# Side-chain replacements in an antibody Fv against TnpV

A surface that mixes charged and nonpolar groups sets a binder two tasks: supplying partners for the charges it buries, and fitting the nonpolar patches closely enough to displace water. The site on the TnpV protein from Micromonosporaceae is such a surface, mostly helical and rich in glutamate. All structures and binding effects here are computed, not measured, and may be mistaken.

Target sequence, possibly a single domain: MNQYGSQAKRYWQKNLPRQYGQIEDPVAFFGEMGEAMAEQIDELSRQIAGPDQPGEGYLGKLGRLQMARVEAETEVMRELLPQPEDAQQVEGDPAA

Starting Fv: VH: QVQLVQSGAEVKKPGASVKLSCKASGFTFTRSRISWVRQAPGQGLEWMGEIRPRFGIINYAQKFQGRVTITADTSTSTAYMELSSLRSEDTAVYYCARAVRKVTLPEKPKLTNYFDSWGQGTLVTVSS VL: DIQMTQSPSSLSASVGDKVTITCHASQGSKYKFAWYQQKPGKAPKPLIYATSTPQSGVPSRFSGGGSGADYTLTISSLQPEDFATYYCQQEYKGSLTFGQGTKVEIK

Modelled complex:
């Protein structure tokens, strides 16, 4: 299970305990989710970063690629993990 | 309330271009996925492309690559679709729609992409 | 390229009938099917996503199923408001494809 699968698993345990409890095989479920997230982050980060820039030094390129990856990670997690105001919020996850 | 309100009907001659608008309300437009789908009279639905407004990332259906331009204005929460070099076969109702991605339960995390909200449609007529 | 073939292309039925519409994908599909209802002069409305999950507010008489390349939409007891055209939809490699539609008409 990659880092994204582990983050997703912890997020569901904390924020969606009833939905988490419905999962038959959490290791397999979040393993697959983590792989899907990594693939989408790689694709989105490439799209955000864009092509190499003329005259860009090594540190400049590294910074651009790192910023693109952070932004892609943020967006993919927001899109694929349930949000408090989305349909998951409407179904409710009571505090008790 | 989620709404997608489209611009009015257009009549065009072959070779012209048309630019349609789709104004969104009731959701966070910048973090959404907006698609354009058309339907010729008496025919089925045909996906044209999608935009992610936050990043300006656009995916076009291969059939329309080179003729369609999809854009968004985040300050007005409005998506646009421009189709160039119009032909009579481009006569259709053009819809904008919000795509959502859901993770299903309980066995596998199925990432599904479907259109949960549609605009009212815009008729574009291309006649010689 | 994925091809989506619905069957039948049209049917006539009476209120209370059970109706089944099938959708066949020409290539190995993923489990990413959706179904839409469209009435004349209106935009399509979502019914089913992820093969079998109903959209919120969809009456229980609508159900989806299937696996592999073959998927179904079933209306267990047809109501007057169900006379419409139905479309299946699949996502494959980032592209979306619709079936050609099935028109359900009143007998």
């Amino acid at each position: 299970m990659n880092q994204y699968g582990s983050q997703a698993k912890r997020y569901w345990q904390k924020n969606l305990p009833r939905q988490y409890g419905q999962i038959e095989d959490p290791v397999a479920f979040f393993g697959e989710m983590g792989e899907a997230m990594a693939e989408q982050i790689d694709e989105l980060s490439r799209q955000i970063a864009g092509p190499d820039q003329p005259g860009e030094g090594y540190l400049g390129k590294l910074g651009r690629l790192q910023m693109a990856r952070v932004e892609a990670e943020t967006e993919v997690m927001r899109e694929l993990l349930p949000q408090p105001e989305d349909a998951q919020q409407v179904e409710g996850d009571p505090a008790a | 309330q989620v709404q997608l309100v489209q611009s009015g009907a257009e009549v065009k001659k072959p070779g012209a271009s048309v630019k349609l608008s789709c104004k969104a309300s009731g959701f966070t437009f910048t973090r959404s996925r907006i698609s354009w789908v058309r339907q010729a009279p008496g025919q089925g639905l045909e996906w044209m492309g999608e935009i992610r407004p936050r990043f300006g990332i656009i995916n076009y259906a291969q059939k329309f690559q080179g003729r369609v331009t999809i854009t968004a204005d985040t300050s007005t929460s409005t998506a646009y679709m421009e189709l160039s070099s119009l032909r009579s076969e481009d006569t259709a109702v053009y819809y904008c729609a919000r795509a959502v991605r859901k993770v299903t339960l309980p066995e596998k995390p199925k990432l599904t992409n479907y259109f949960d909200s549609w605009g009212q449609g815009t008729l574009v007529t291309v006649s010689s | 390229d994925i091809q989506m073939t619905q069957s039948p292309s049209s049917l006539s039925a009476s209120v209370g009938d059970k109706v089944t519409i099938t959708c066949h994908a020409s290539q190995g599909s993923k489990y990413k099917f959706a179904w839409y209802q469209q009435k004349p002069g209106k935009a399509p409305k979502p019914l089913i996503y992820a093969t079998s999950t109903p959209q919120s507010g969809v009456p229980s008489r609508f159900s989806g199923g299937g696996s592999g390349a073959d998927y179904t939409l079933t209306i267990s007891s047809l109501q007057p408001e169900d006379f419409a055209t139905y479309y299946c939809q699949q996502e494959y490699k980032g592209s979306l494809t619709f079936g050609q539609g099935t028109k359900v008409e009143i007998k």

Numbering is sequential along each chain. Binder residues are marked HC (heavy chain) or LC (light chain), and unmarked residues belong to the target.

Initially, HC Arg31, Arg33 and Arg52 form salt bridges with Glu75, Glu79 or both, while CDR-H3 lies against Trp12, Phe29, Met33 and Leu80. Each mutant is made from, and compared with, the current lead, the best design so far.

## HC R54K

HC R54K, in CDR-H2, has a neutral predicted effect. The arginine only grazes Glu71 and Glu75, whereas the lysine forms a salt bridge with Glu75. That glutamate already has positive partners, so another may add little. The starting design remains the current lead.

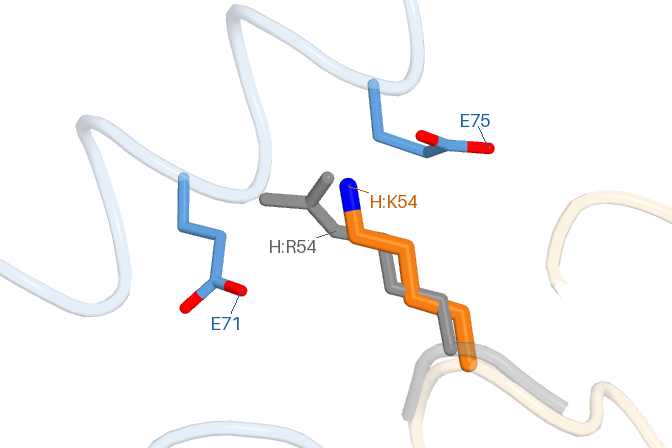
HC R54K near Glu71 and Glu75, with the old side chain gray, the new one orange and target residues blue. The close-ups each come from a single predicted structure, whose polar contacts are dashed; the description keeps to bonds found in a majority of the models.

## HC N59Q

For HC N59Q the predicted effect is neutral, and it is not kept. This CDR-H2 asparagine has only marginal contact with Gln47, and the longer glutamine finds no lasting partner.

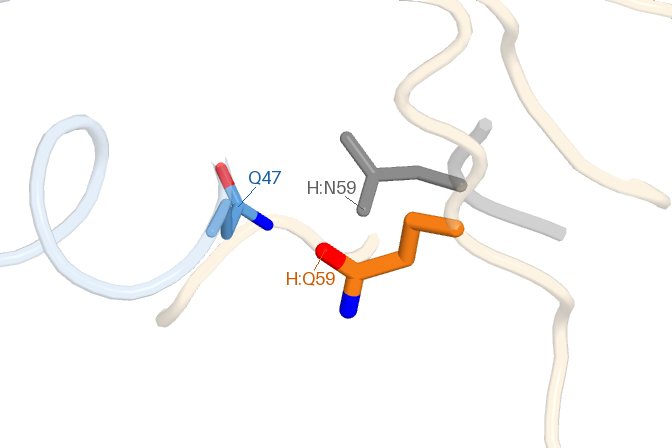
HC N59Q beside Gln47.

## HC P109F

The predicted effect of HC P109F is positive, making this mutant the current lead. The CDR-H3 proline rests against Phe29, Glu32 and Met33; phenylalanine keeps all three and reaches Ala36. Its larger ring plausibly covers the nonpolar patch more fully. Elsewhere, LC Tyr31 gains a hydrogen bond to Gln40, while HC Val103 loses Trp12 and HC Lys108 loses Glu32.

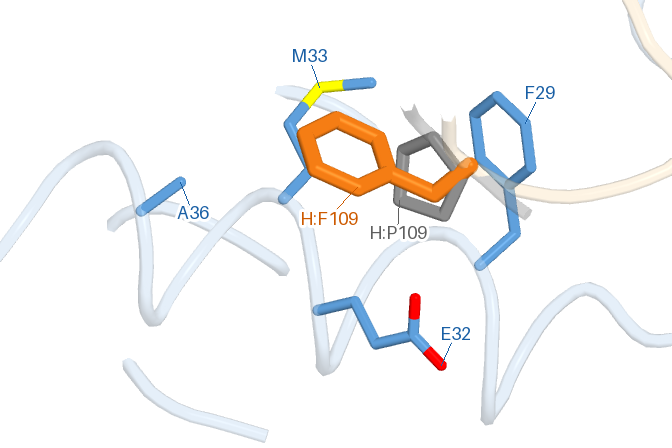
HC P109F with Phe29, Glu32, Met33 and Ala36.

## HC R52D + F109S

HC R52D + F109S has a strongly negative predicted effect and is discarded. HC Arg52 bridges Glu75 and Glu79 in the current lead, but the mutant cannot be placed reliably on the target. Aspartate would likely repel those glutamates, and serine would leave Phe29 and Met33 poorly covered. Either could be responsible.

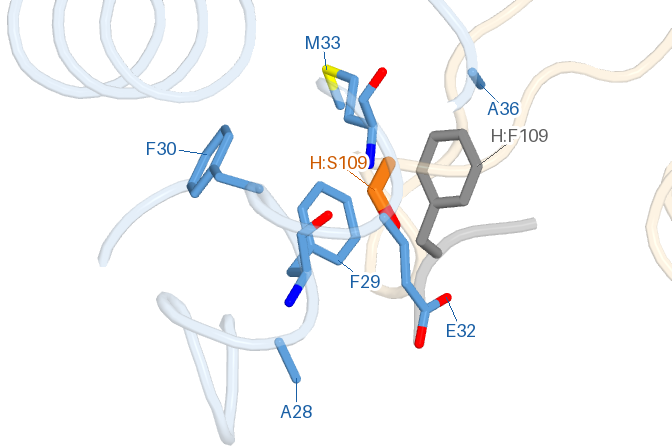
HC F109S laid onto the earlier pose, near Phe29, Glu32, Met33 and Ala36.

## HC F109N + LC T53E

With HC F109N + LC T53E, the predicted effect is strongly negative, so neither is retained. The polar asparagine holds none of the ring's contacts. LC position 53, in CDR-L2, has no persistent contact before or after. Losing the ring is the likelier cause, although adding negative charge against an acidic target may contribute.

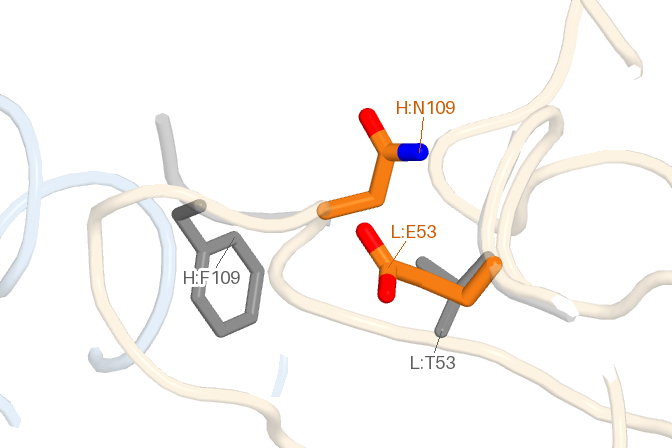
HC F109N + LC T53E, with the old binder laid onto the new pose.

## LC S95T

LC S95T gives a neutral predicted effect and is not adopted. Neither serine nor threonine at this CDR-L3 position engages the target consistently, so the extra methyl group has little to act on.

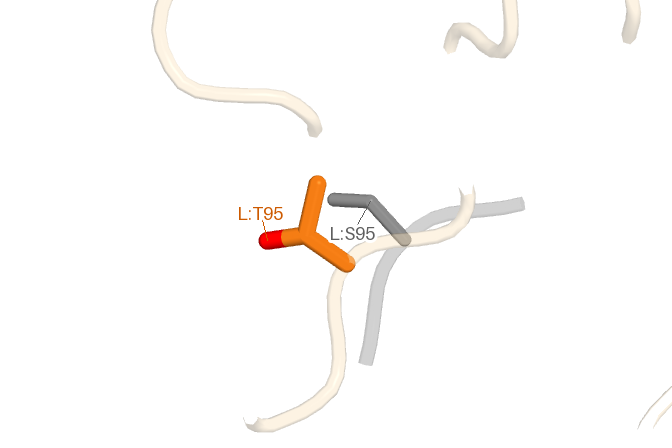
LC S95T, with no target residue close enough to draw.

## HC K108W + L111M

The predicted effect of HC K108W + L111M is probably negative, and the current lead stands. In CDR-H3, the lysine only brushes Phe29, while tryptophan lies against Glu79, Leu80 and Pro82. Methionine, however, loses the leucine's contact with Leu80. The bulky ring may compete for that surface, but the two replacements cannot be separated.

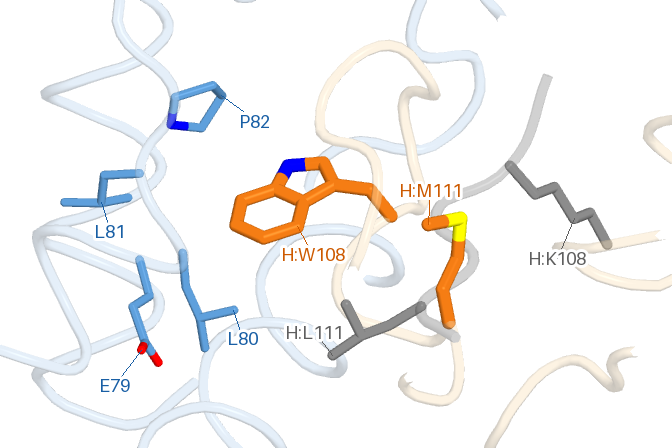
HC K108W + L111M near Glu79, Leu80 and Pro82, with the old binder laid onto the new pose.

## HC R31N + E107P

HC R31N + E107P has a positive predicted effect, and both are carried forward. In CDR-H1, arginine places a positive charge beside Arg78; asparagine keeps the contact and forms a hydrogen bond instead. In CDR-H3, a glutamate at the edge of Glu24 gives way to proline, whose backbone hydrogen-bonds with that of Glu24.

Each replacement removes a possible like-charge repulsion, but neither can be credited alone. The pose also shifts, bringing HC Pro106 against Trp12 and Gln19 and moving HC Phe109 off Ala36.

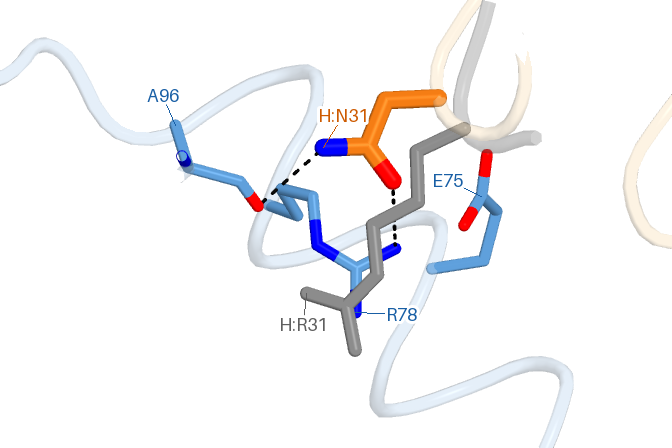
HC R31N near Glu75 and Arg78.

## HC P106G

For HC P106G the predicted effect is positive, and it joins the current lead. The proline contacts Trp12, Gln19, Gln22 and Ile23, whereas glycine only skims Ile23 and Phe29. The pose shifts, however: HC Val103 regains Trp12, and HC Leu105 gains a backbone hydrogen bond to Trp12 and contact with Pro82. Glycine's flexibility may let its CDR-H3 neighbors settle better, outweighing these lost contacts and a lost salt bridge from HC Arg101 to Glu79.

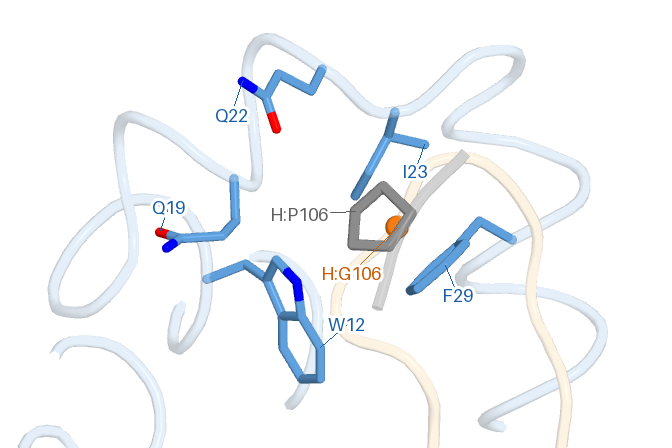
HC P106G with Trp12, Gln19, Gln22, Ile23 and Phe29.

## HC N31Y + R54K

Together, HC N31Y + R54K have a neutral predicted effect and are set aside. Tyrosine stays against Arg78, with a hydrogen bond that now involves the backbone. HC Arg54 by this stage bridges Glu75 but also sits near Arg78. Lysine gives up both the attraction and the repulsion, which may roughly cancel.

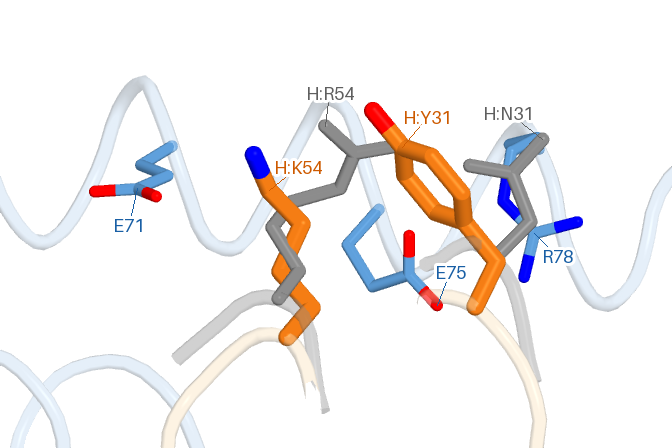
HC N31Y + R54K with Glu71, Glu75 and Arg78.

## HC L105I + F109V

The predicted effect of HC L105I + F109V is strongly negative, and the pair is dropped. Isoleucine keeps Gln19, Pro82 and Ala87 and adds Asp86, but lacks the backbone hydrogen bond to Trp12. Valine retains Phe29 and Glu32 but loses Met33. HC Val103 also loses Trp12, and HC Arg54 its salt bridge. Reduced nonpolar coverage, or two beta-branched residues constraining the loop, could explain the result.

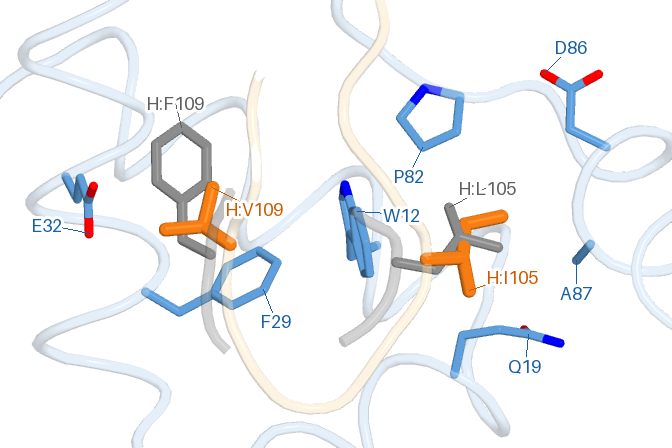
HC L105I + F109V near Trp12, Gln19, Phe29, Glu32 and Pro82.

## HC K108V

HC K108V is neutral in its predicted effect, so lysine stays. It lies against Glu24 without a salt bridge, and valine makes only glancing contact with Glu24 and Phe29. The charge here appears dispensable.

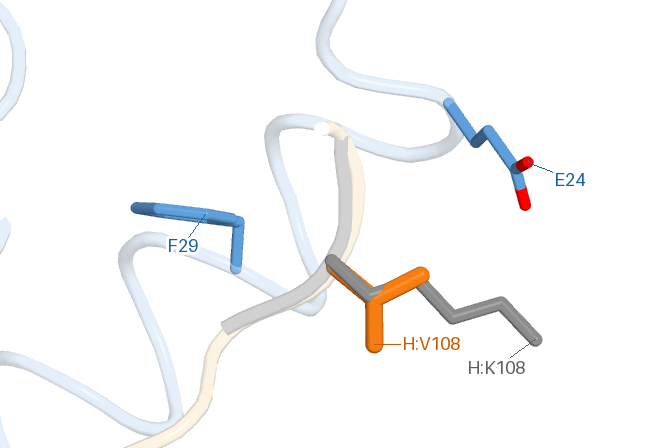
HC K108V beside Glu24 and Phe29.

## HC L105F

A neutral predicted effect follows HC L105F, which is not kept. Phenylalanine preserves the contacts with Gln19, Pro82 and Ala87, and exchanges the backbone hydrogen bond for packing against Trp12 and Leu16. The trade appears about even.

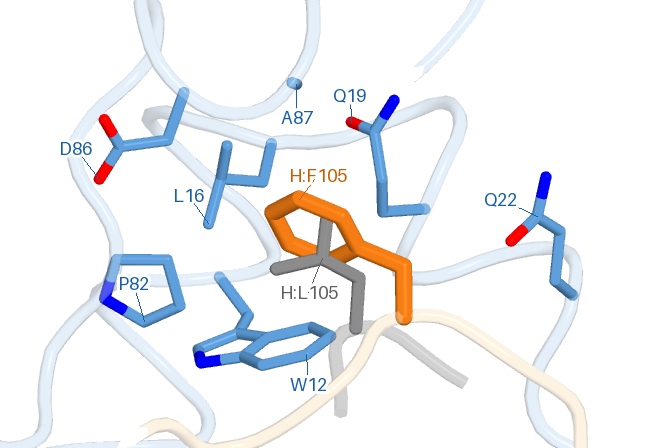
HC L105F with Trp12, Leu16, Gln19, Pro82 and Ala87.

## HC N31H + F109W

For HC N31H + F109W the predicted effect is negative, leaving the current lead unchanged. Histidine remains against Arg78 with a backbone hydrogen bond. Tryptophan keeps the phenylalanine's contacts and adds Ala36, while HC Ile57 loses Ile48 and HC Asn59 loses its hydrogen bond to Gln47. Those two losses also occur with HC N31Y + R54K, so the contacts offer no clear explanation. The indole may be too large, but it is not tested alone.

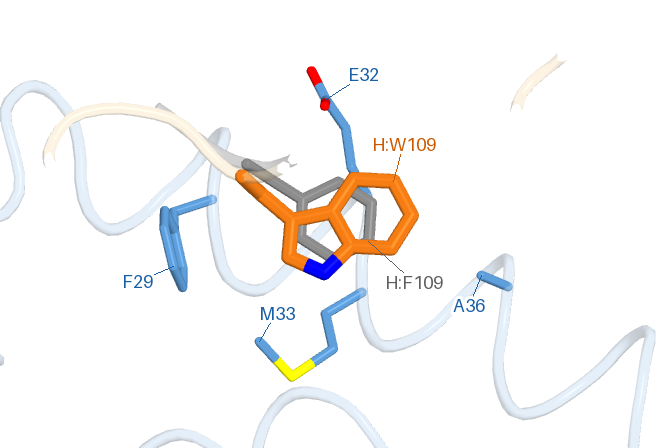
HC F109W with Phe29, Glu32, Met33 and Ala36.

## HC N31Y + S32A

HC N31Y + S32A yields a neutral predicted effect and is not carried forward. Tyrosine again takes over the contact with Arg78, and the neighboring position has no stable partner as serine or alanine. Gains at Glu71, Leu44 and Gln40 may offset losses at Gln47 and Ile48.

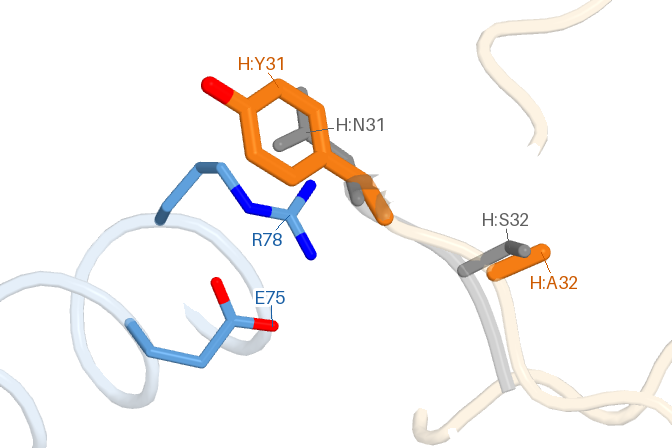
HC N31Y + S32A near Glu75 and Arg78.

## LC K30R

The predicted effect of LC K30R, in CDR-L1, is neutral, and lysine is retained. Both residues form a salt bridge with Glu39, and arginine also touches Glu35 and Ala36. The charge they share seems to matter more than the added surface.

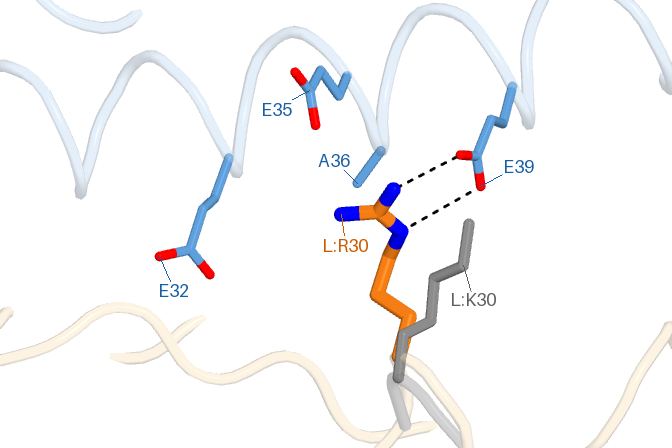
LC K30R with Glu35, Ala36 and Glu39.

## HC N31T

With HC N31T the predicted effect is neutral, so asparagine stays. Threonine keeps the contact with Arg78 and has a backbone hydrogen bond to it, though HC Arg33 loses its salt bridge to Glu79. This position appears to accept uncharged residues of quite different sizes.

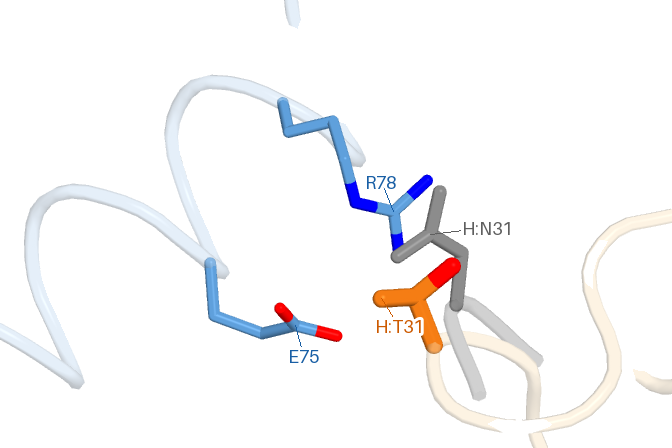
HC N31T near Glu75 and Arg78.

## Final design and site requirements

The best design carries HC R31N + P106G + E107P + P109F. Its predicted effect relative to the start is strongly positive, and its interface is modelled with confidence.

Final Fv: VH: QVQLVQSGAEVKKPGASVKLSCKASGFTFTNSRISWVRQAPGQGLEWMGEIRPRFGIINYAQKFQGRVTITADTSTSTAYMELSSLRSEDTAVYYCARAVRKVTLGPKFKLTNYFDSWGQGTLVTVSS VL: DIQMTQSPSSLSASVGDKVTITCHASQGSKYKFAWYQQKPGKAPKPLIYATSTPQSGVPSRFSGGGSGADYTLTISSLQPEDFATYYCQQEYKGSLTFGQGTKVEIK

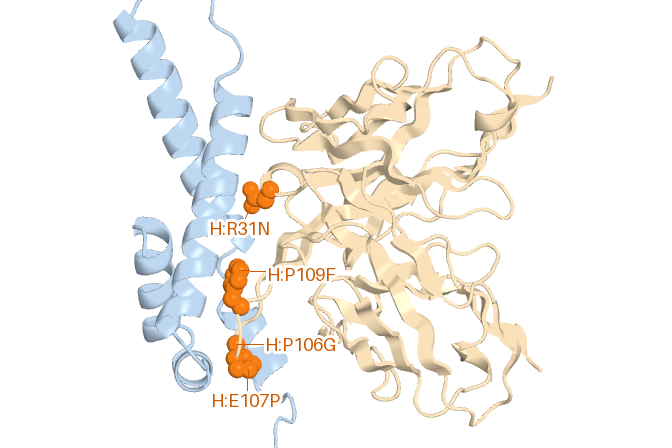
The final complex, with the target pale blue, the binder pale orange and side chains that differ from the start as orange spheres.

The predictions favor a CDR-H3 that covers the nonpolar surface: phenylalanine at HC 109 against Phe29 and Met33, HC Val103 near Trp12 and Leu80, and leucine or phenylalanine at HC 105. They prefer glycine to proline at HC 106. Uncharged residues at HC 31 and HC 107, facing Arg78 and Glu24, are favored as a pair.

Positive side chains meet the other acidic groups: HC Arg33, Arg52 and Arg54 at Glu75 and Glu79, and lysine or arginine at LC 30 beside Glu39. HC Phe55 and Ile57 cover Ile48, although they and HC Arg33 and Val103 are never varied.

The predictions argue against like charges facing each other and against replacing HC Phe109 with a small, polar or larger residue, though this evidence comes from paired replacements. Additional contacts alone do not reliably improve predicted binding.